Client: Which surface of the target, a YokE-like PH domain-containing protein from a Chloroflexota bacterium, does our minibinder cover?

Consultant: Mostly a stretch of loops and short helices bearing hydrophobic side chains, plus part of a strand. Every structure and outcome here is a computed prediction, not a measurement.

Client: The target sequence is MSNFTKKQLGKWELIYDELIFGIKLPLKESNSWFLGDKHGIIAIFNEDEILYVLGTENIGKTINNIIKGINVGDFRKMLAIVEFNLSGNNIESKILKGTLATKIDKKISTFSFSISQAPKQHLKRLSEAFNVVSDSTYGGPTVKSNISIDSLPS
The starting binder is SEAEKAEKILDKLQKKYGVDPELAKELRRVIRKLAKKGGPDKETVDELKEVLRKIVHSLYQNAHHFHAHDTTDPEDLLAEFLEAMKNLVEKQ

The predicted pose of the binder on its target:
């Protein structure tokens, strides 16, 4: 798993290149208000740093939820673990309210995203492979080797 | 006007980044329809969103061939365009 390479993506290498090296738009409503409900892959960046890759059945809803700081799943959890050293139980409840949620939202507002459409049946496996190949900051092999299994999102 | 601003930015996107002429024509038609008297209706806004998705998708597919320039980075121009389009929809 940790040695999975870009070439092993096969035909999916083209989608990977479009996603990782393509246009990045700031995570703002002005860049997401028109997005629809297509299946696809989202990559999130801090400038040129690849933070996380996720698959979704609804690109528009997921990006808008990330922007608004609601119901954001594994990306928000991993950001909290990596950037704010959160651990233990009930991380999800801690990151959605209060001062910490505000700090997380402010940090997310400095990020950018790219998208690519992908078949519904491959979303999870492609996003997992893309996190491995890119060694993304929140989803790649390096971060997983450096944190306890109890802190990893399921 | 926001419509005039949006069309000028679209001109730049077409010239510099090769927006499909048929998509650009459709987008101008929808922009002008939205700029007319009265508020934007849901069908026209949905039409706008669909054309925008097609244009942005096309630009994403071609982005790695774009040359970097100091003041007209494709990402900045596209973001400016999308903001102008959002303002057009909201100012009715």
């Amino acid at each position: 798993m940790s040695n999975f390479t870009k070439k092993q993506l096969g035909k999916w290498e083209l989608i990977y290149d479009e996603l990782i090296f393509g246009i990045k738009l700031p995570l703002k409503e002005s860049n997401s208000w028109f997005l629809g409900d297509k299946h696809g892959i989202i990559a999130i960046f801090n400038e040129d740093e690849i933070l996380y890759v996720l698959g979704t059945e609804n690109i528009g809803k997921t990006i808008n939820n990330i922007i608004k700081g609601i119901n954001v799943g594994d990306f928000r959890k991993m950001l909290a673990i990596v950037e704010f050293n959160l651990s233990g139980n009930n991380i999800e409840s801690k990151i959605l309210k209060g001062t910490l949620a505000t700090k997380i939202d402010k940090k997310i507002s400095t990020f950018s995203f790219s998208i690519s459409q992908a078949p519904k049946q491959h979303l999870k496996r492609l996003s997992e492979a893309f996190n491995v190949v890119s060694d993304s900051t929140y989803g790649g092999p390096t971060v997983k080797s450096n944190i306890s299994i109890d802190s990893l999102p399921s | 006007s926001e419509a005039e601003k949006a069309e000028k930015i679209l001109d730049k996107l077409q010239k510099k980044y090769g927006v499909d002429p048929e998509l650009a024509k459709e987008l101008r038609r929808v922009i002008r329809k939205l700029a007319k008297k009265g508020g934007p209706d849901k069908e026209t806004v949905d039409e706008l969103k669909e054309v925008l998705r097609k244009i942005v998708h096309s630009l994403y597919q071609n982005a790695h061939h774009f040359h970097a320039h100091d003041t007209t980075d494709p990402e900045d121009l596209l973001a400016e365009f999308l903001e102008a389009m959002k303002n057009l929809v909201e100012k009715q």
Where do they meet?

Consultant: Binder helices 3 and 4 lie against target Ile23, Leu25, Trp33 and Phe34, with Glu29, Ser30, Ser114 and Ile115 alongside. Each mutant builds on the incumbent, the best design so far.

Client: Does the mutant with histidine 64 to methionine and valine 89 to tryptophan hold on more tightly?

Consultant: Seemingly not; its predicted grip loosens greatly. His64 only grazes target Phe21, while Val89 rests on target Trp33. Neither replacement keeps a steady contact, and the binder shifts. Tryptophan may be too bulky, but either edit could be responsible.

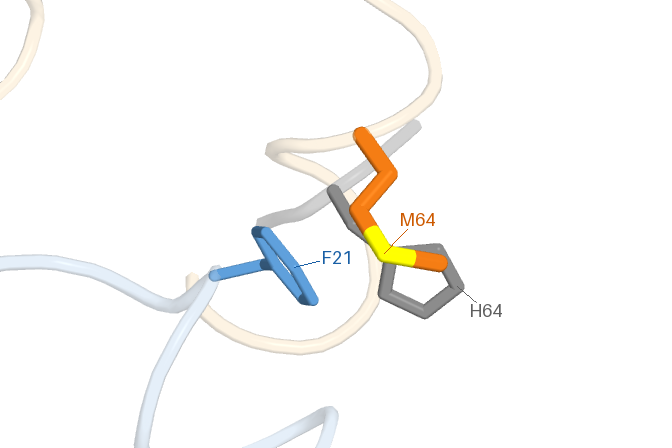
Histidine 64 to methionine near target Phe21, with the old side chain gray, the new orange and target residues blue. In every panel, a dashed line is a polar contact in that particular model; the text goes by what most predictions agree on, which may be fewer bonds.

Client: Does leucine 59 to methionine, in helix 3, make a poorer binder?

Consultant: No, a predicted equivalent. Both hydrophobic side chains touch target Ile23, and an added contact there from binder Phe66 brings no clear benefit.

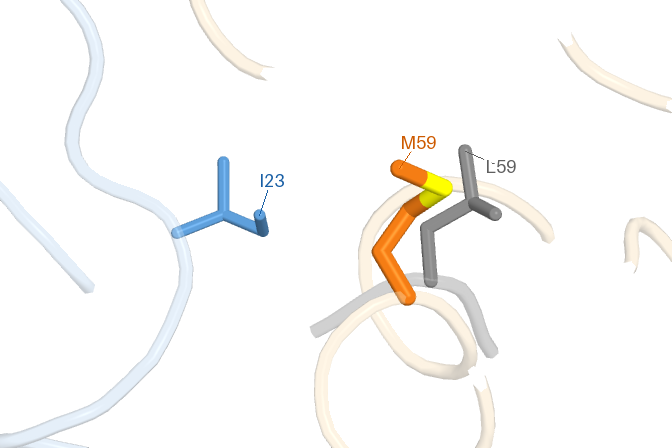
Leucine 59 to methionine beside target Ile23.

Client: Should leucine 52 to phenylalanine be considered a downgrade?

Consultant: Yes, a large predicted downgrade. Leu52 fits against target Trp33 and Phe34, whereas the mutant cannot be placed reliably. A rigid ring probably crowds that spot.

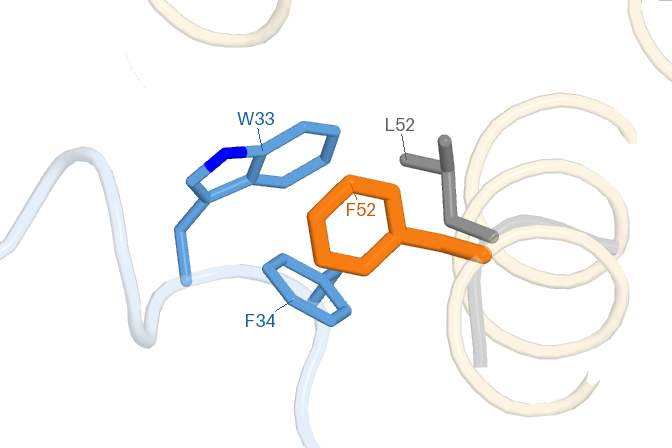
Leucine 52 to phenylalanine, overlaid on the incumbent's pose, with target Trp33 and Phe34.

Client: Would leucine 52 to lysine with lysine 86 to glutamate improve our hit?

Consultant: No, a major predicted setback, with no dependable binding arrangement. The first edit puts charge where leucine meets the target's aromatic pair; the second puts an acid where lysine touches target Glu29. Either could hurt.

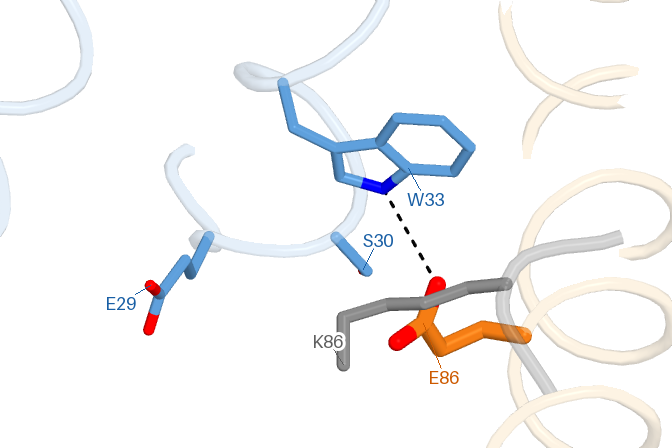
Lysine 86 to glutamate with target Glu29, Ser30 and Trp33.

Client: Suppose we introduce lysine 49 to valine, tyrosine 60 to methionine and leucine 82 to tryptophan. What happens?

Consultant: Binding is predicted to weaken drastically, and the placement becomes uncertain. In the incumbent, Lys49 and Leu82 meet target Trp33 and Phe34, while Tyr60 covers target Ile23, Ser114 and Ile115. With three contacts altered, none can be singled out.

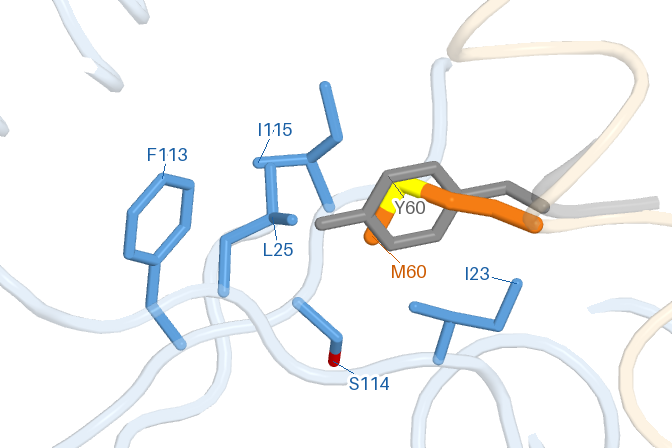
Tyrosine 60 to methionine with target Ile23, Ser114 and Ile115.

Client: Does leucine 82 to isoleucine alone tighten the hold?

Consultant: Seemingly not; the predicted grip loosens. Isoleucine touches target Leu25, Trp33 and Phe34, but the backbone hydrogen bond to Trp33 goes, and binder Leu78 leaves target Ile23. Branching nearer the backbone may disturb how helix 4 sits.

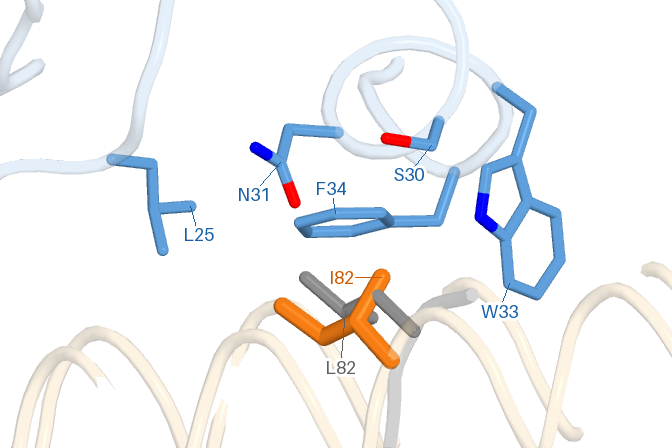
Leucine 82 to isoleucine with target Leu25, Trp33 and Phe34.

Client: Does leucine 48 to glycine with glutamate 75 to glutamine make a poorer binder?

Consultant: No, a better one by prediction, and it becomes the incumbent. Glycine gives up only a faint touch on target Trp33. Gln75, like glutamate, contacts target Ile23 and Lys24 and hydrogen-bonds to the Lys24 backbone. Binder Glu90 even approaches the like-charged target Glu29, so the contacts don't explain the gain.

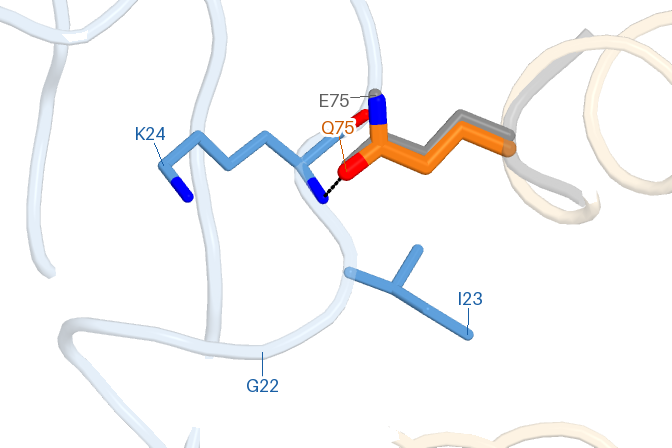
Glutamate 75 to glutamine with target Ile23 and Lys24.

Client: Is arginine 53 to isoleucine with alanine 79 to isoleucine a downgrade?

Consultant: Yes, a predicted downgrade. Ile53 still touches target Phe34, but loses arginine's hydrogen bond to that backbone and its reach to target Gly36. Ile79 picks up target Pro26. The missing bond is a plausible cause, though these edits come together.

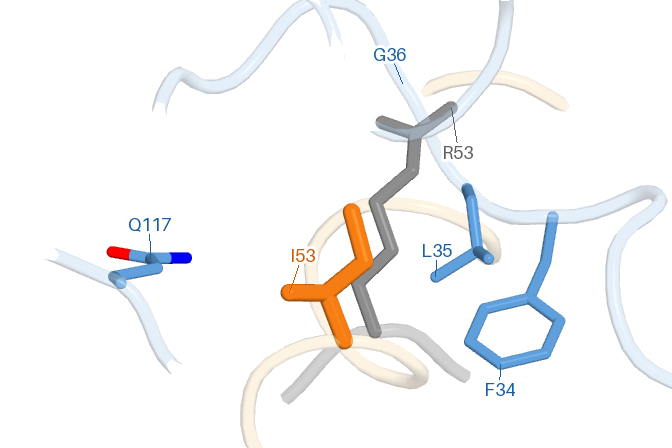
Arginine 53 to isoleucine with target Phe34, Leu35 and Gly36.

Client: Would swapping in lysine 12 to glutamate, glutamate 47 to glutamine and lysine 86 to tyrosine improve our hit?

Consultant: Yes, a predicted improvement, and all three carry forward. Positions 12 and 47 make no steady target contact. Tyr86 keeps lysine's contacts with target Glu29, Ser30 and Trp33 and adds a hydrogen bond to Glu29, although binder Leu82 loses its bond to Trp33. A ring with a hydroxyl plausibly suits this partly aromatic, partly polar patch, but its share isn't isolated.

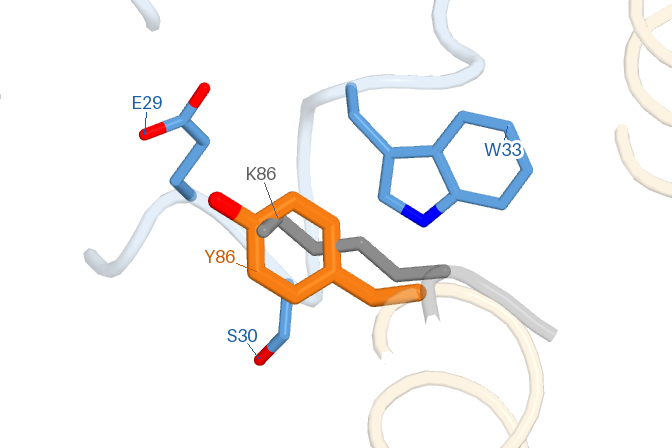
Lysine 86 to tyrosine with target Glu29, Ser30 and Trp33.

Client: Suppose we make glutamine 75 to leucine, glutamate 83 to valine and valine 89 to alanine?

Consultant: Predicted binding weakens sharply. Leu75 keeps target Ile23 but cannot hydrogen-bond to the Lys24 backbone. Val83 only skims target Ser30, where glutamate rests, and Ala89 still meets target Trp33. Removing polar groups along helix 4 may be the cost.

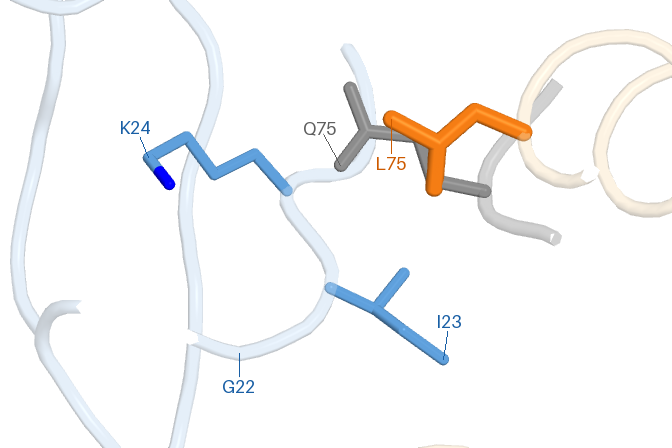
Glutamine 75 to leucine with target Ile23 and Lys24.

Client: Do lysine 49 to glutamate, tyrosine 60 to phenylalanine and glutamine 61 to tyrosine give a tighter hold?

Consultant: Seemingly not; the predicted grip stays similar. Glu49 still lies on target Trp33 and Phe34, suggesting its carbon chain matters more than its charge. Phe60 loses the hydrogen bond tyrosine now makes to the target's Ile23 backbone but gains Leu25. Position 61 stays peripheral, and binder His57 bonds to the target's Leu35 backbone, perhaps compensating.

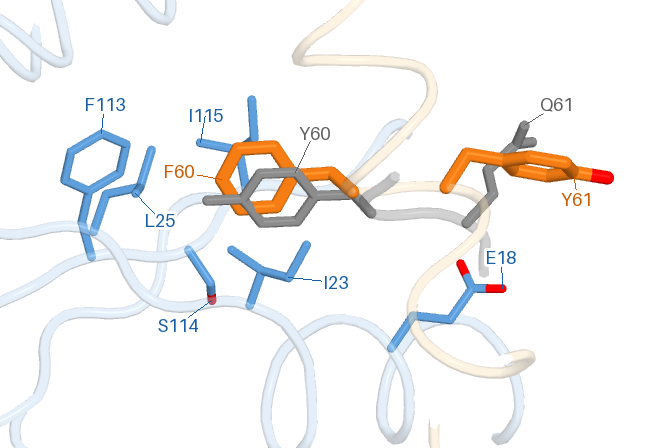
Tyrosine 60 to phenylalanine and glutamine 61 to tyrosine with target Glu18, Ile23 and Leu25.

Client: Does arginine 53 to leucine alone make a poorer binder?

Consultant: Yes, a poorer one by prediction. Arginine lies along target Phe34, Leu35 and Gly36 and bonds to the Phe34 backbone; leucine scarcely reaches that loop. As with isoleucine, the position seems to need length and a hydrogen-bond donor.

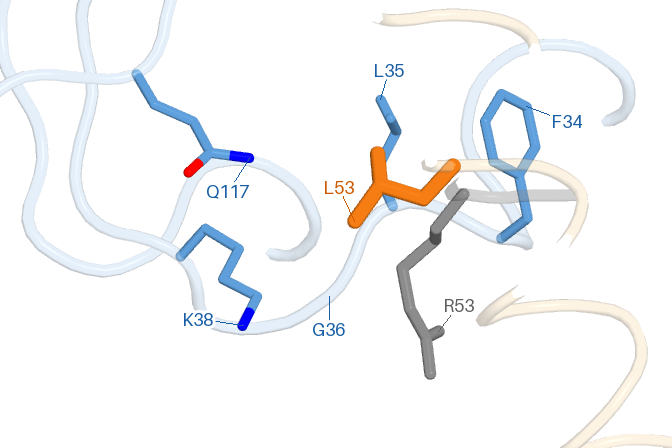
Arginine 53 to leucine with target Phe34, Leu35 and Gly36.

Client: Should we count arginine 53 to isoleucine, tyrosine 60 to leucine and glutamine 61 to arginine as a downgrade?

Consultant: Yes, the prediction is a downgrade. Ile53 and Leu60 keep some hydrophobic contact but forfeit the hydrogen bonds to the backbones of target Phe34 and Ile23, which may explain it. Arg61, like glutamine, just brushes target Glu18.

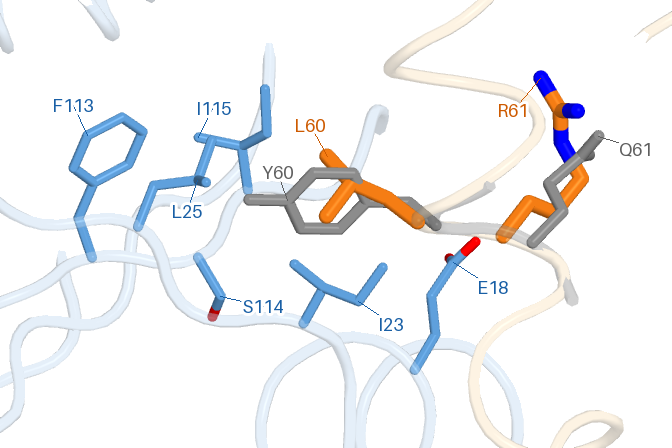
Tyrosine 60 to leucine and glutamine 61 to arginine with target Glu18, Ile23 and Ile115.

Client: Would tyrosine 60 to glutamine improve our hit?

Consultant: Yes, a predicted improvement, making it the incumbent. Gln60 leaves target Ser114 and Ile115, nestles against Glu18, Gly22 and Ile23, and hydrogen-bonds to the backbones of both Glu18 and Ile23. An amide can donate and accept bonds, which probably suits this exposed backbone better than a ring.

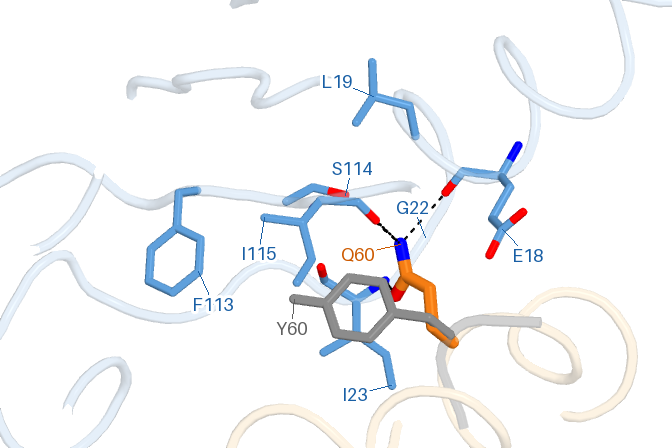
Tyrosine 60 to glutamine with target Glu18, Gly22 and Ile23.

Client: Suppose leucine 82 to glycine and glutamate 83 to phenylalanine are introduced?

Consultant: Binding is expected to weaken greatly. Gly82 regains the backbone bond to target Trp33 but has no side chain for target Leu25 and Phe34. Phe83 keeps target Ser30, while binder Tyr86 loses its bond to target Glu29. A hydrophobic gap and a floppier helix are plausible causes.

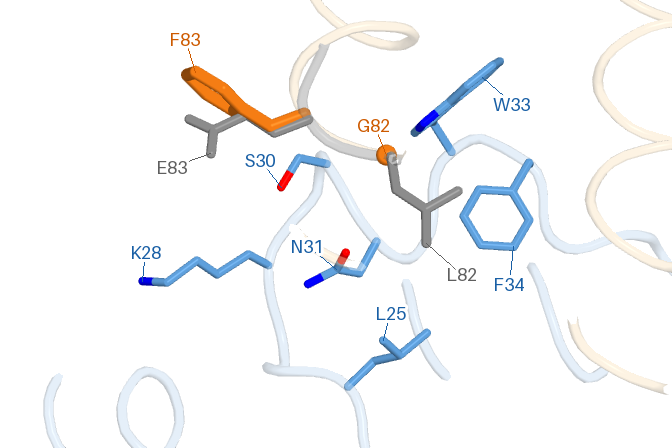
Leucine 82 to glycine and glutamate 83 to phenylalanine with target Leu25, Ser30, Trp33 and Phe34.

Client: Does the alanine 63 to valine mutant hold on more tightly?

Consultant: Seemingly not; its predicted grip stays similar. Valine turns alanine's light touch on target Ile23 into real contact, apparently too little to matter at this edge.

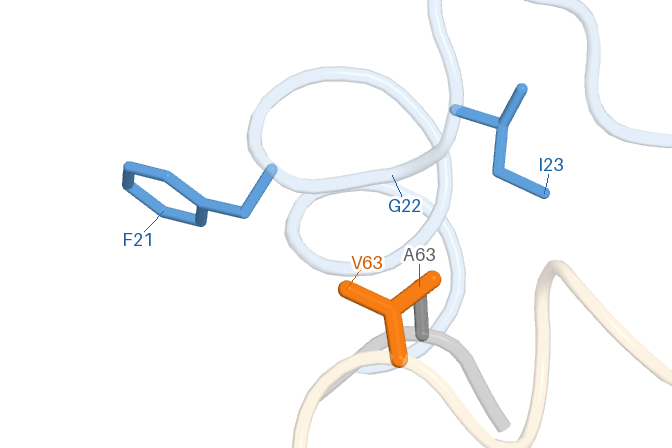
Alanine 63 to valine with target Phe21, Gly22 and Ile23.

Client: Do alanine 35 to valine, valine 56 to histidine and methionine 85 to leucine make a poorer binder?

Consultant: No, a predicted equivalent, so the incumbent stays. Position 35 makes no steady target contact. His56 keeps target Phe34 and adds Ile115, and Leu85 sits closer to target Trp33 than methionine does. Extra contact again brings no clear gain.

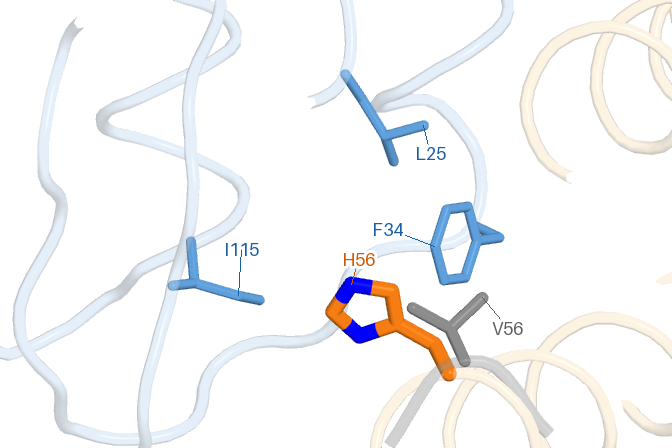
Valine 56 to histidine with target Phe34 and Ile115.

Client: Which design is best overall?

Consultant: The tyrosine 60 to glutamine mutant, which also carries Glu12, Gln47, Gly48, Gln75 and Tyr86. It is predicted to bind far better than the start, with a confidently modelled interface.
Its sequence is SEAEKAEKILDELQKKYGVDPELAKELRRVIRKLAKKGGPDKETVDQGKEVLRKIVHSLQQNAHHFHAHDTTDPQDLLAEFLEAMYNLVEKQ

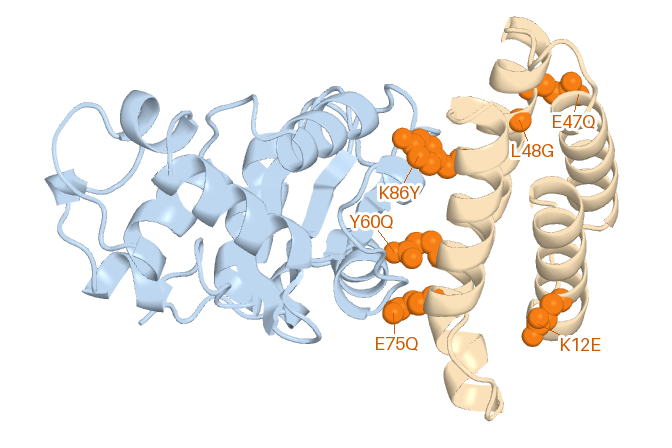
The final complex, target pale blue and binder pale orange, with side chains changed from the start as orange spheres.

Client: So what does this target want from a binder?

Consultant: The predictions favor a snug hydrophobic center ringed by hydrogen bonds. Binder Leu52, Val56, Leu78, Leu82 and Val89 cover target Ile23, Leu25, Trp33 and Phe34, with leucine preferred at 52 and 82. Around them, binder Arg53, Gln60 and Gln75 bond to the target's backbone, and Tyr86 bonds to target Glu29 while resting on Trp33. Positions 49, 56, 59, 63 and 85 seem to allow some variation.

The predictions disfavor a ring at 52, isoleucine at 82 and a purely hydrophobic side chain at 53. On the less certain evidence of combined edits, they also argue against charge at 52, an acid at 86, glycine at 82, tryptophan at 82 or 89, and losing the polar group at 75.